Engineer: The target is an interleukin from Pomacentridae: MEHFIRIAFWIFTLSGSLQAKSLSVMSDFRISLMRDYVECPNSTFYTPENVLDKCITTAVDCVMKELHGTANEECTDREGYINQALDAIDKIRKGGKMDKDHGLTDTDCACEKWRQTSFSEFLNKTNDLLEKINSN

The starting nanobody, numbered sequentially along its chain, is: QVKLEESGGGLVQAGGSLRLSCAASGSIDRIIEMGWFRQAPGKEREFVADIFSKTGYTYYADSVKGRFTIYRDNYKNTVYLQMNSLKPEDTAVYYCNARLKGEVNHYWGQGTQVTVSS

Modelled complex:
């Protein structure tokens, strides 16, 4: 009886931990695919960096907007890695770890207020933002 | 080197509708997105909606989702904002906006006033 309860507890704990690691690994992997295979030679991207907690939701929305729009308009992406990354980021966004009240109404966090960078730097800072969200 | 001309603003009662138009001219082949911002008295300019040229992807501020629709004319570089179920809080000057490939600064129209009476 006691051993079965302990085994069941460990199974449930491991299952939860594996699911969390899967989401983090999936997003890291999708960003690395874009870094390696998506070409954006002359494009600039609004790049959230050093994002305050109140701005996290707006910053993620800004990243998704830049991937949906600027990256899809100006980059070469033969394998569809941009859209795969968007799906992964959207799952993180929907995981309920962000405050939706501060999104599009907080002008201090507006996407247009971030500096514009290369695609490579945009991806690096996006990874930093997603790591911040996942470590909360 | 893009000019934006807004039209369609006016006075409307709460619950009513308006359609704004923005016609782009000049180097229109370089436009990657067009959209709308608004500025109420005493407030900063805020995002409303935009649309991307190649993909047609649209994006909306939460405050207007389900009420406003942005779309474009396939034959003209004209973008429309259909505004339904208007509220007094929607009262503002609405600005058309364009982002061009490789340019940091956006192009802006002159603005068109929308006034929603209670």
């Amino acid at each position: 009886m006691e051993h079965f309860i302990r085994i069941a507890f460990w199974i449930f704990t491991l299952s939860g931990s594996l699911q969390a690691k899967s989401l983090s690994v999936m997003s890291d992997f999708r960003i690395s695919l874009m870094r390696d295979y998506v070409e954006c030679p002359n494009s600039t991207f609004y790049t959230p960096e050093n994002v305050l907690d109140k701005c996290i939701t707006t910053a993620v929305d800004c990243v998704m907007k830049e991937l949906h729009g600027t990256a899809n308009e100006e980059c070469t992406d033969r394998e569809g890695y941009i859209n795969q990354a968007l799906d992964a980021i959207d799952k993180i966004r929907k995981g309920g770890k962000m405050d939706k009240d501060h999104g599009l109404t907080d002008t201090d966090c507006a996407c247009e207020k971030w500096r514009q960078t290369s695609f490579s730097e945009f991806l690096n800072k996006t990874n930093d933002l997603l790591e911040k969200i996942n470590s909360n | 080197q893009v000019k934006l001309e807004e039209s369609g603003g006016g006075l409307v009662q709460a619950g009513g509708s308006l359609r704004l138009s923005c016609a782009a001219s000049g180097s229109i082949d370089r436009i990657i997105e067009m959209g709308w911002f608004r500025q109420a008295p005493g407030k900063e300019r805020e995002f409303v909606a935009d649309i991307f040229s190649k993909t047609g992807y649209t994006y909306y501020a939460d405050s207007v989702k389900g009420r406003f629709t942005i779309y474009r004319d396939n034959y003209k570089n004209t973008v429309y904002l259909q505004m339904n179920s208007l509220k007094p809080e929607d009262t503002a000057v609405y600005y058309c906006n364009a982002r061009l490939k490789g340019e940091v600064n956006h192009y802006w129209g002159q603005g068109t006033q929308v006034t929603v009476s209670s």

Analyst: All structures and binding effects discussed here are predicted by computation, not measured in a laboratory.

Engineer: The first mutant changes binder isoleucine 32 to tyrosine in CDR1, and phenylalanine 52 to threonine and tyrosine 57 to asparagine in CDR2. On the target, Ile32 touches Glu74, Phe52 lies against Lys65, Gly69 and Glu73, and Tyr57 meets His68. True or false: predicted binding weakens.

Analyst: True, greatly. No reliable binding mode emerges. Removing two rings from the target's helical surface may be costly, but the three mutations cannot be separated. The starting design remains our template, the best so far.

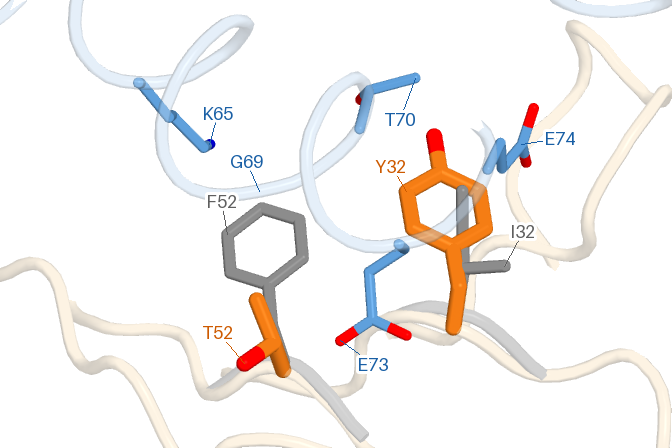
Phenylalanine 52 to threonine and isoleucine 32 to tyrosine are overlaid on the template's pose near target Lys65, Glu73 and Glu74, with old side chains gray, new ones orange and target residues blue. Only one of the repeated predictions is pictured each time, with dashes for its possible hydrogen bonds; the description keeps to bonds found in a majority of the models.

Engineer: In CDR3, Gly102 grazes target Asn42 and Glu74. Is it correct that glycine 102 to alanine outperforms the template?

Analyst: Incorrect; predicted performance is on par. Ala102 forms a backbone hydrogen bond to target Glu74, apparently without net benefit, so the template stays.

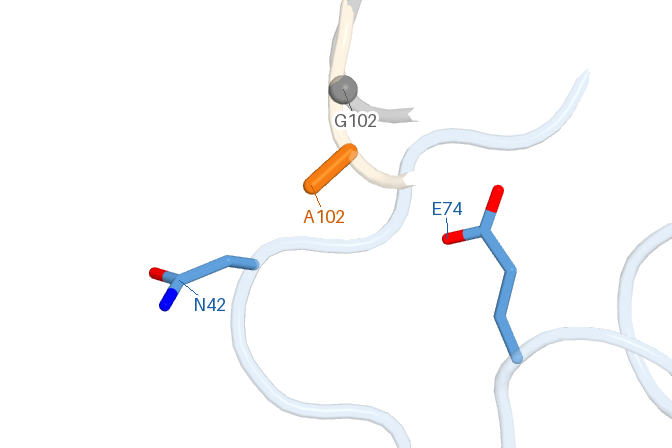
Glycine 102 to alanine is shown with target Asn42 and Glu74.

Engineer: Take isoleucine 32 to tryptophan, tyrosine 59 to lysine in CDR2, and lysine 101 to isoleucine in CDR3. Ile32 and Lys101 contact target Glu74, and Tyr59 rests on target Lys65. Would predicted binding be weaker or stronger?

Analyst: Far weaker, the predictions say, with no dependable placement. Tryptophan might crowd the site, and the new lysine might repel target Lys65.

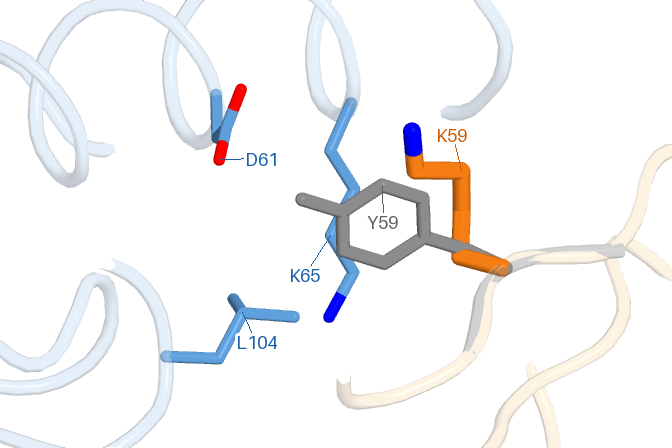
Tyrosine 59 to lysine is overlaid on the template's pose near target Asp61 and Lys65.

Engineer: How do phenylalanine 52 to lysine, tyrosine 57 to histidine and glycine 102 to arginine affect recognition? The rings cover the target around Lys65, His68 and Gly69, while the glycine hardly participates.

Analyst: Predicted recognition suffers badly, and the complex is uncertain. Replacing a ring with positive charge beside target Lys65 is one possible cause.

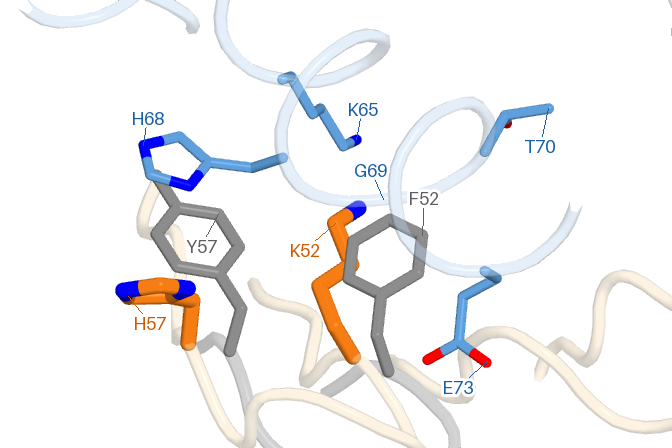
Phenylalanine 52 to lysine and tyrosine 57 to histidine appear with target Lys65, His68, Gly69 and Glu73.

Engineer: Consider aspartate 50 to threonine and serine 53 to lysine in CDR2, with arginine 99 to methionine in CDR3. Asp50 forms a salt bridge with target Lys65, and Ser53's backbone bonds to target Glu73. Arg99 pairs with target Glu66, rests on Tyr46, and hydrogen-bonds to Thr70 and the Thr44 backbone. True or false: modelled binding weakens.

Analyst: True, it is predicted to be much weaker, with no trustworthy pose. Neutral replacements cannot keep either salt bridge, which plausibly explains the loss.

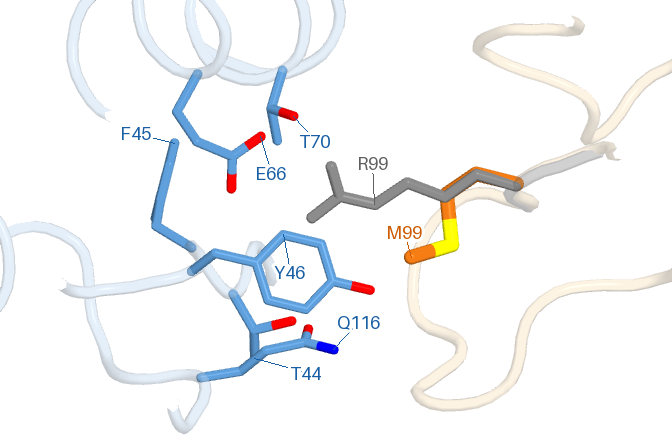
Arginine 99 to methionine is overlaid on the template's pose among target Thr44, Tyr46, Glu66 and Thr70.

Engineer: Ile32 touches target Glu74. Is it correct that isoleucine 32 to leucine outperforms the template?

Analyst: Correct, by a large predicted margin, and it becomes the template. Leu32 nestles against target Thr70, Glu73 and Glu74. Binder Thr55, Tyr57 and Tyr59 also gain contact with target Glu73, Lys65 and Asp61, respectively. Leucine branches farther from the backbone, which probably fits the same volume better against these side chains' carbon portions.

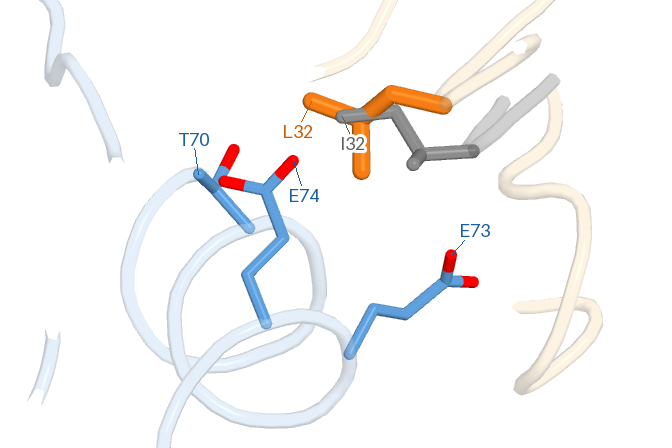
Isoleucine 32 to leucine is shown with target Thr70, Glu73 and Glu74.

Engineer: Tyr57 now rests on target Lys65 and His68. With tyrosine 57 to valine, would predicted binding be weaker or stronger?

Analyst: Weaker, the predictions indicate. Val57 keeps target His68 but loses Lys65, while binder Tyr59 trades its contact with target Asp61 for a hydrogen bond to His68. Valine seems too short to span both residues.

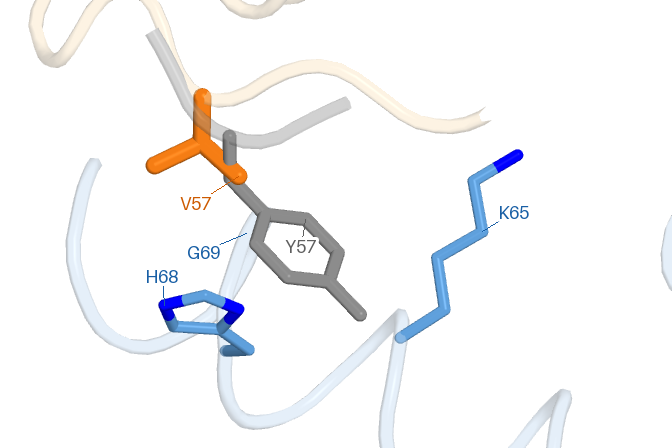
Tyrosine 57 to valine is shown with target Lys65, His68 and Gly69.

Engineer: Help me understand aspartate 50 to leucine, threonine 55 to proline and tyrosine 59 to phenylalanine, all in CDR2. Asp50 pairs with target Lys65, Thr55 bonds to target Glu73 through backbone and side chain, and Tyr59 touches target Asp61 and Lys65.

Analyst: Modelled recognition drops sharply, leaving no credible pose. Leucine lacks the charge, and proline has neither a hydroxyl nor a backbone hydrogen to donate. Either could matter.

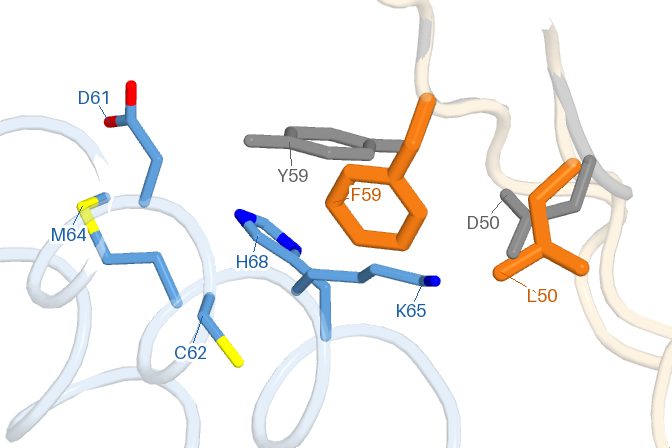
Tyrosine 59 to phenylalanine and aspartate 50 to leucine are overlaid on the template's pose near target Asp61 and Lys65.

Engineer: Now leucine 32 to isoleucine, aspartate 50 to glutamate and tyrosine 57 to histidine. Their current target partners are, respectively, Thr70, Glu73 and Glu74; Lys65; and Lys65 and His68. True or false: computed binding weakens.

Analyst: True, severely in the prediction, and the placement is unreliable. Undoing the leucine gain probably contributes. Glutamate preserves the charge, but its own effect is hidden among the others.

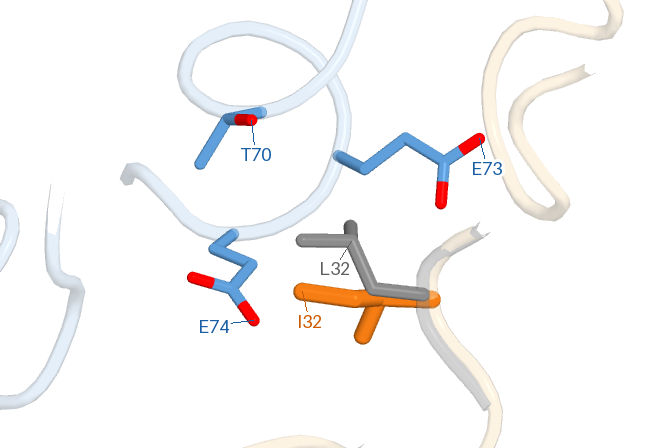
Leucine 32 to isoleucine is overlaid on the template's pose beside target Thr70, Glu73 and Glu74.

Engineer: Lys101 leans on target Glu74. Is it correct that lysine 101 to alanine beats the template?

Analyst: Incorrect; they are predicted to be level, so the template stays. Ala101 only brushes target Glu74. The lysine made no salt bridge there and appears dispensable.

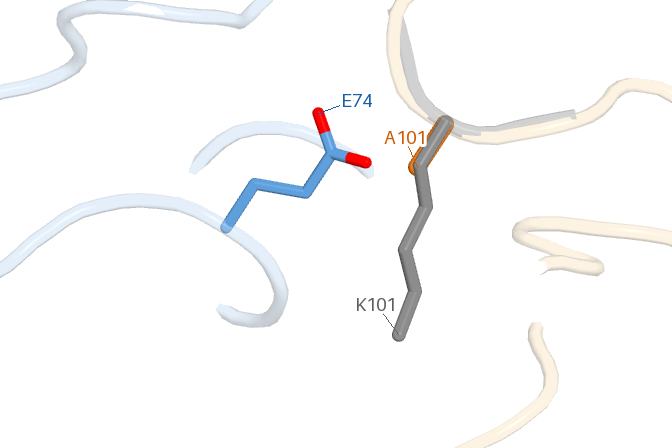
Lysine 101 to alanine is shown beside target Glu74.

Engineer: Combine lysine 101 to alanine with tyrosine 57 to tryptophan and, in CDR1, glutamate 33 to serine. Glu33 pairs with target Lys65 but sits near the negative Glu66; Tyr57 contacts target Lys65 and His68. Is binding expected to be weaker or stronger?

Analyst: Stronger, by prediction, and all three enter the template. Trp57 covers target Lys65, His68 and Gly69 and hydrogen-bonds to His68. Ser33 makes no lasting contact, Ala101 very little, and binder Tyr59 leaves target Asp61. Since the alanine alone changed little, the broader ring or relief of charge repulsion may be responsible.

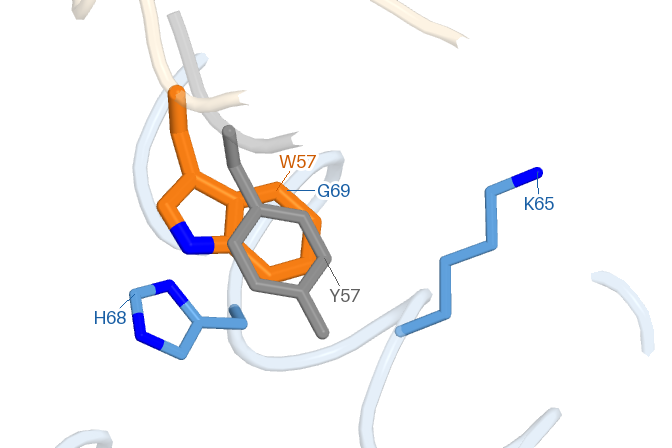
Tyrosine 57 to tryptophan is shown with target Lys65, His68 and Gly69.

Engineer: What happens to recognition with tyrosine 59 to serine, plus glycine 102 to serine and glutamate 103 to glutamine in CDR3? Tyr59 rests on target Lys65, Gly102 skims target Asn42, and Glu103 skims target Thr44 and Gln116.

Analyst: It is predicted to suffer greatly. Ser59 scarcely reaches target Lys65, while Ser102's backbone bonds to target Glu74 and Gln103 grazes it. Contacts shift elsewhere too, with binder Leu32 leaving target Glu74 and framework Phe37 leaving target Glu112. Losing the ring may help unsettle the binder.

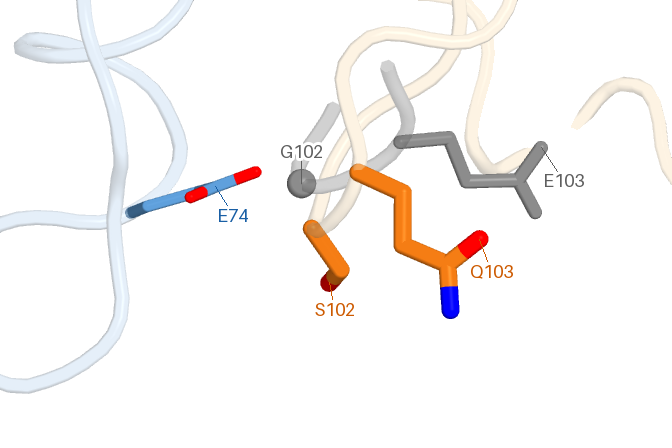
Glycine 102 to serine and glutamate 103 to glutamine appear near target Glu74, with the old binder overlaid on the new pose.

Engineer: Take phenylalanine 52 to tyrosine, serine 53 to arginine and glutamate 103 to aspartate. Phe52 now touches target Gly69 and Glu73, Ser53's backbone bonds to that glutamate, and Glu103 remains peripheral. True or false: modelled binding weakens.

Analyst: False, predicted binding strengthens, and this becomes the template. Tyr52 stays on target Gly69 and hydrogen-bonds to Lys65. Arg53 keeps the backbone bond, and Asp103 stays peripheral. Binder Phe47 and Val104 gain contact with target Glu112 and Thr44, respectively, and binder Gly102 bonds backbone to backbone with target Asn42. The added hydroxyl may help, though no mutation is isolated.

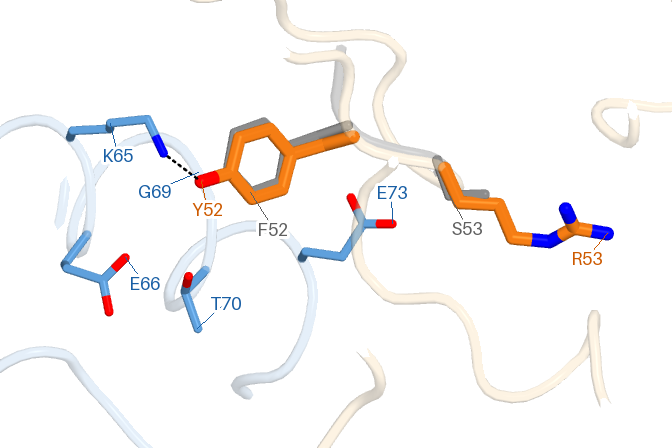
Phenylalanine 52 to tyrosine and serine 53 to arginine appear with target Lys65, Gly69 and Glu73.

Engineer: Asp50 still pairs with target Lys65. Is it correct that aspartate 50 to tyrosine outperforms the template?

Analyst: Incorrect; it is predicted to underperform badly. Tyr50 touches and hydrogen-bonds to target Glu112, but the salt bridge disappears, and binder Tyr52 shifts from target Lys65 to Thr70 and Glu73. The new contacts apparently cannot replace a compact negative partner for that lysine.

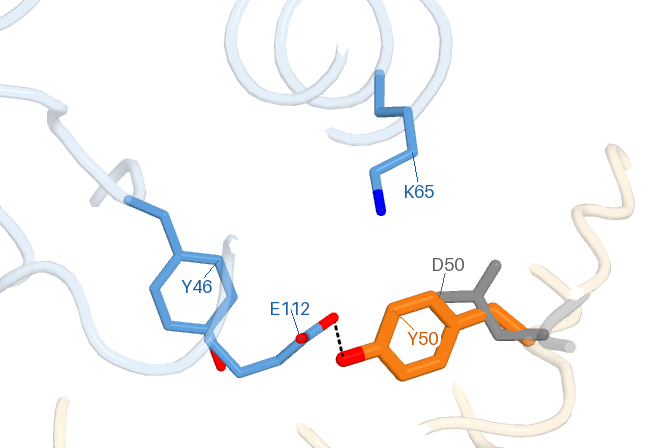
Aspartate 50 to tyrosine is shown with target Tyr46, Lys65 and Glu112.

Engineer: Consider threonine 55 to valine, glycine 102 to serine and aspartate 103 to proline. Thr55 grips target Glu73, Gly102 bonds to target Asn42, and Asp103 grazes target Thr44 and Gln116. Would computed binding be weaker or stronger?

Analyst: Much weaker, by prediction. Val55 keeps only its backbone bond to target Glu73, Ser102 loses the Asn42 bond, and Pro103 has no steady partner. Binder Tyr52 and Trp57 also release target Lys65. Both the missing hydroxyl and a stiffer CDR3 could contribute.

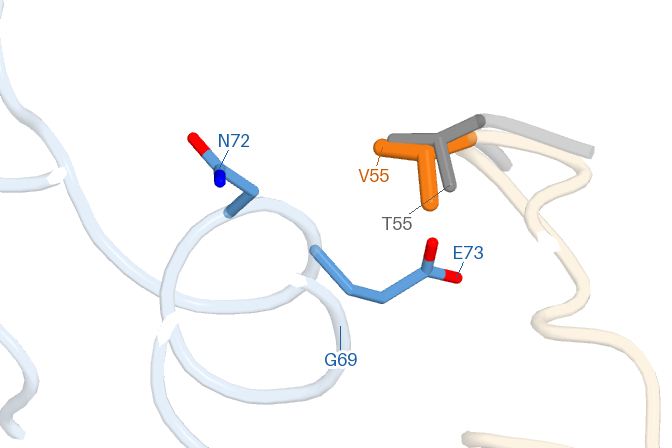
Threonine 55 to valine is shown with target Gly69, Asn72 and Glu73.

Engineer: How do leucine 32 to glutamine, arginine 53 to glycine and lysine 54 to arginine affect recognition? Leu32 lies against target Thr70, Glu73 and Glu74. The two CDR2 residues bond to target Glu73 through their backbones, and Lys54 also leans on it.

Analyst: Predicted recognition suffers. Gln32 hydrogen-bonds to target Thr70 and Glu74 but leaves Glu73, and binder Thr55 sits less snugly on that glutamate. Both backbone bonds survive, and Arg54 adds one to target Glu73's backbone. Extra hydrogen bonds may not repay the lost fit, or glycine may loosen the loop.

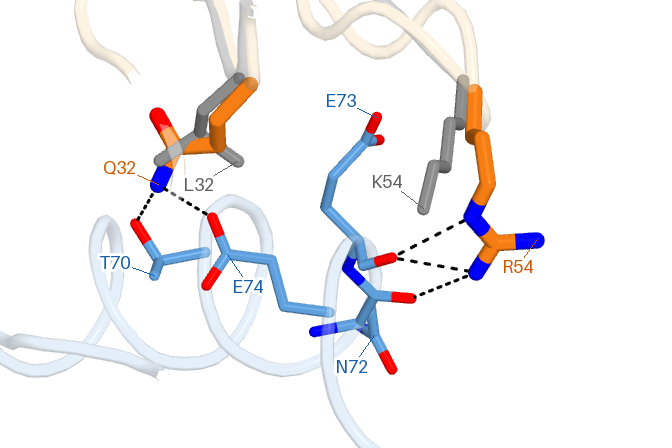
Leucine 32 to glutamine and lysine 54 to arginine appear with target Thr70, Glu73 and Glu74.

Engineer: Take aspartate 50 to phenylalanine, tyrosine 52 to lysine and arginine 99 to glutamine. Asp50 and Tyr52 hold target Lys65, while Arg99 engages target Thr44, Tyr46, Glu66 and Thr70. True or false: binding is expected to weaken.

Analyst: True, predicted binding falls steeply, with no convincing arrangement. Both salt-bridging charges are gone, and the new lysine could repel target Lys65.

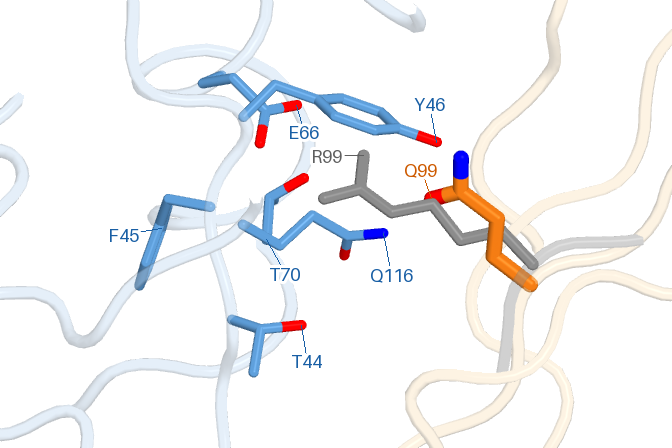
Arginine 99 to glutamine is overlaid on the template's pose among target Thr44, Tyr46, Glu66 and Thr70.

Engineer: What about tyrosine 52 to leucine, tryptophan 57 to leucine and arginine 99 to valine? The rings cover target Lys65, His68 and Gly69, and Arg99 pairs with target Glu66. Is it correct that this outperforms the template?

Analyst: Incorrect; it is predicted to be far worse, with no settled pose. These smaller, nonpolar side chains cannot supply the same hydrogen bonds or charge, which probably matters.

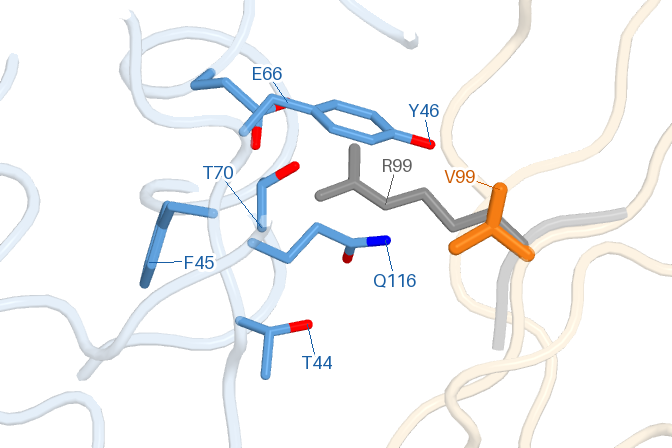
Arginine 99 to valine is overlaid on the template's pose among target Thr44, Tyr46, Glu66 and Thr70.

Engineer: Which design is best overall, and what does this target want?

Analyst: The best carries Leu32, Ser33, Tyr52, Arg53, Trp57, Ala101 and Asp103. It has a confidently modelled interface and is predicted to bind far better than the start: QVKLEESGGGLVQAGGSLRLSCAASGSIDRILSMGWFRQAPGKEREFVADIYRKTGWTYYADSVKGRFTIYRDNYKNTVYLQMNSLKPEDTAVYYCNARLAGDVNHYWGQGTQVTVSS

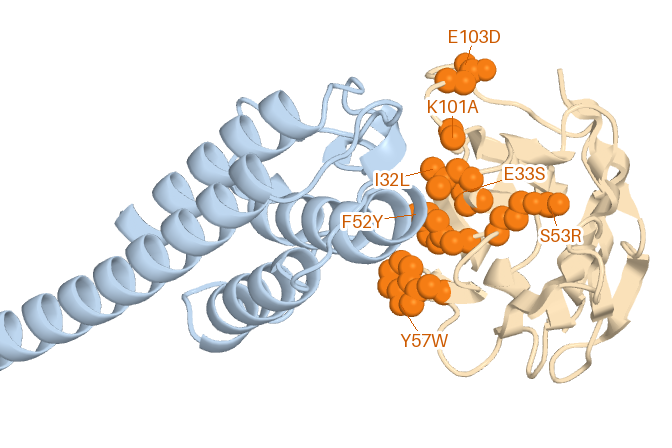
The final complex shows the target in pale blue, the binder in pale orange and the changed side chains as orange spheres.

Analyst: The predictions favor a close fit along the target's helical surface from Lys65 to Glu74. Single mutations support leucine at binder position 32, aspartate at 50 facing target Lys65, and a broad ring at 57. Combined mutants suggest tyrosine at 52 and tryptophan at 57, and keeping binder Thr55 on target Glu73, binder Tyr59 on target Lys65, and binder Arg99 at target Glu66. Binder position 101 tolerates alanine.

The predictions argue against shrinking the CDR2 rings, giving up the salt bridges at binder positions 50 and 99, and, more tentatively, placing positive charge beside target Lys65. An added hydrogen bond alone does not guarantee a predicted gain.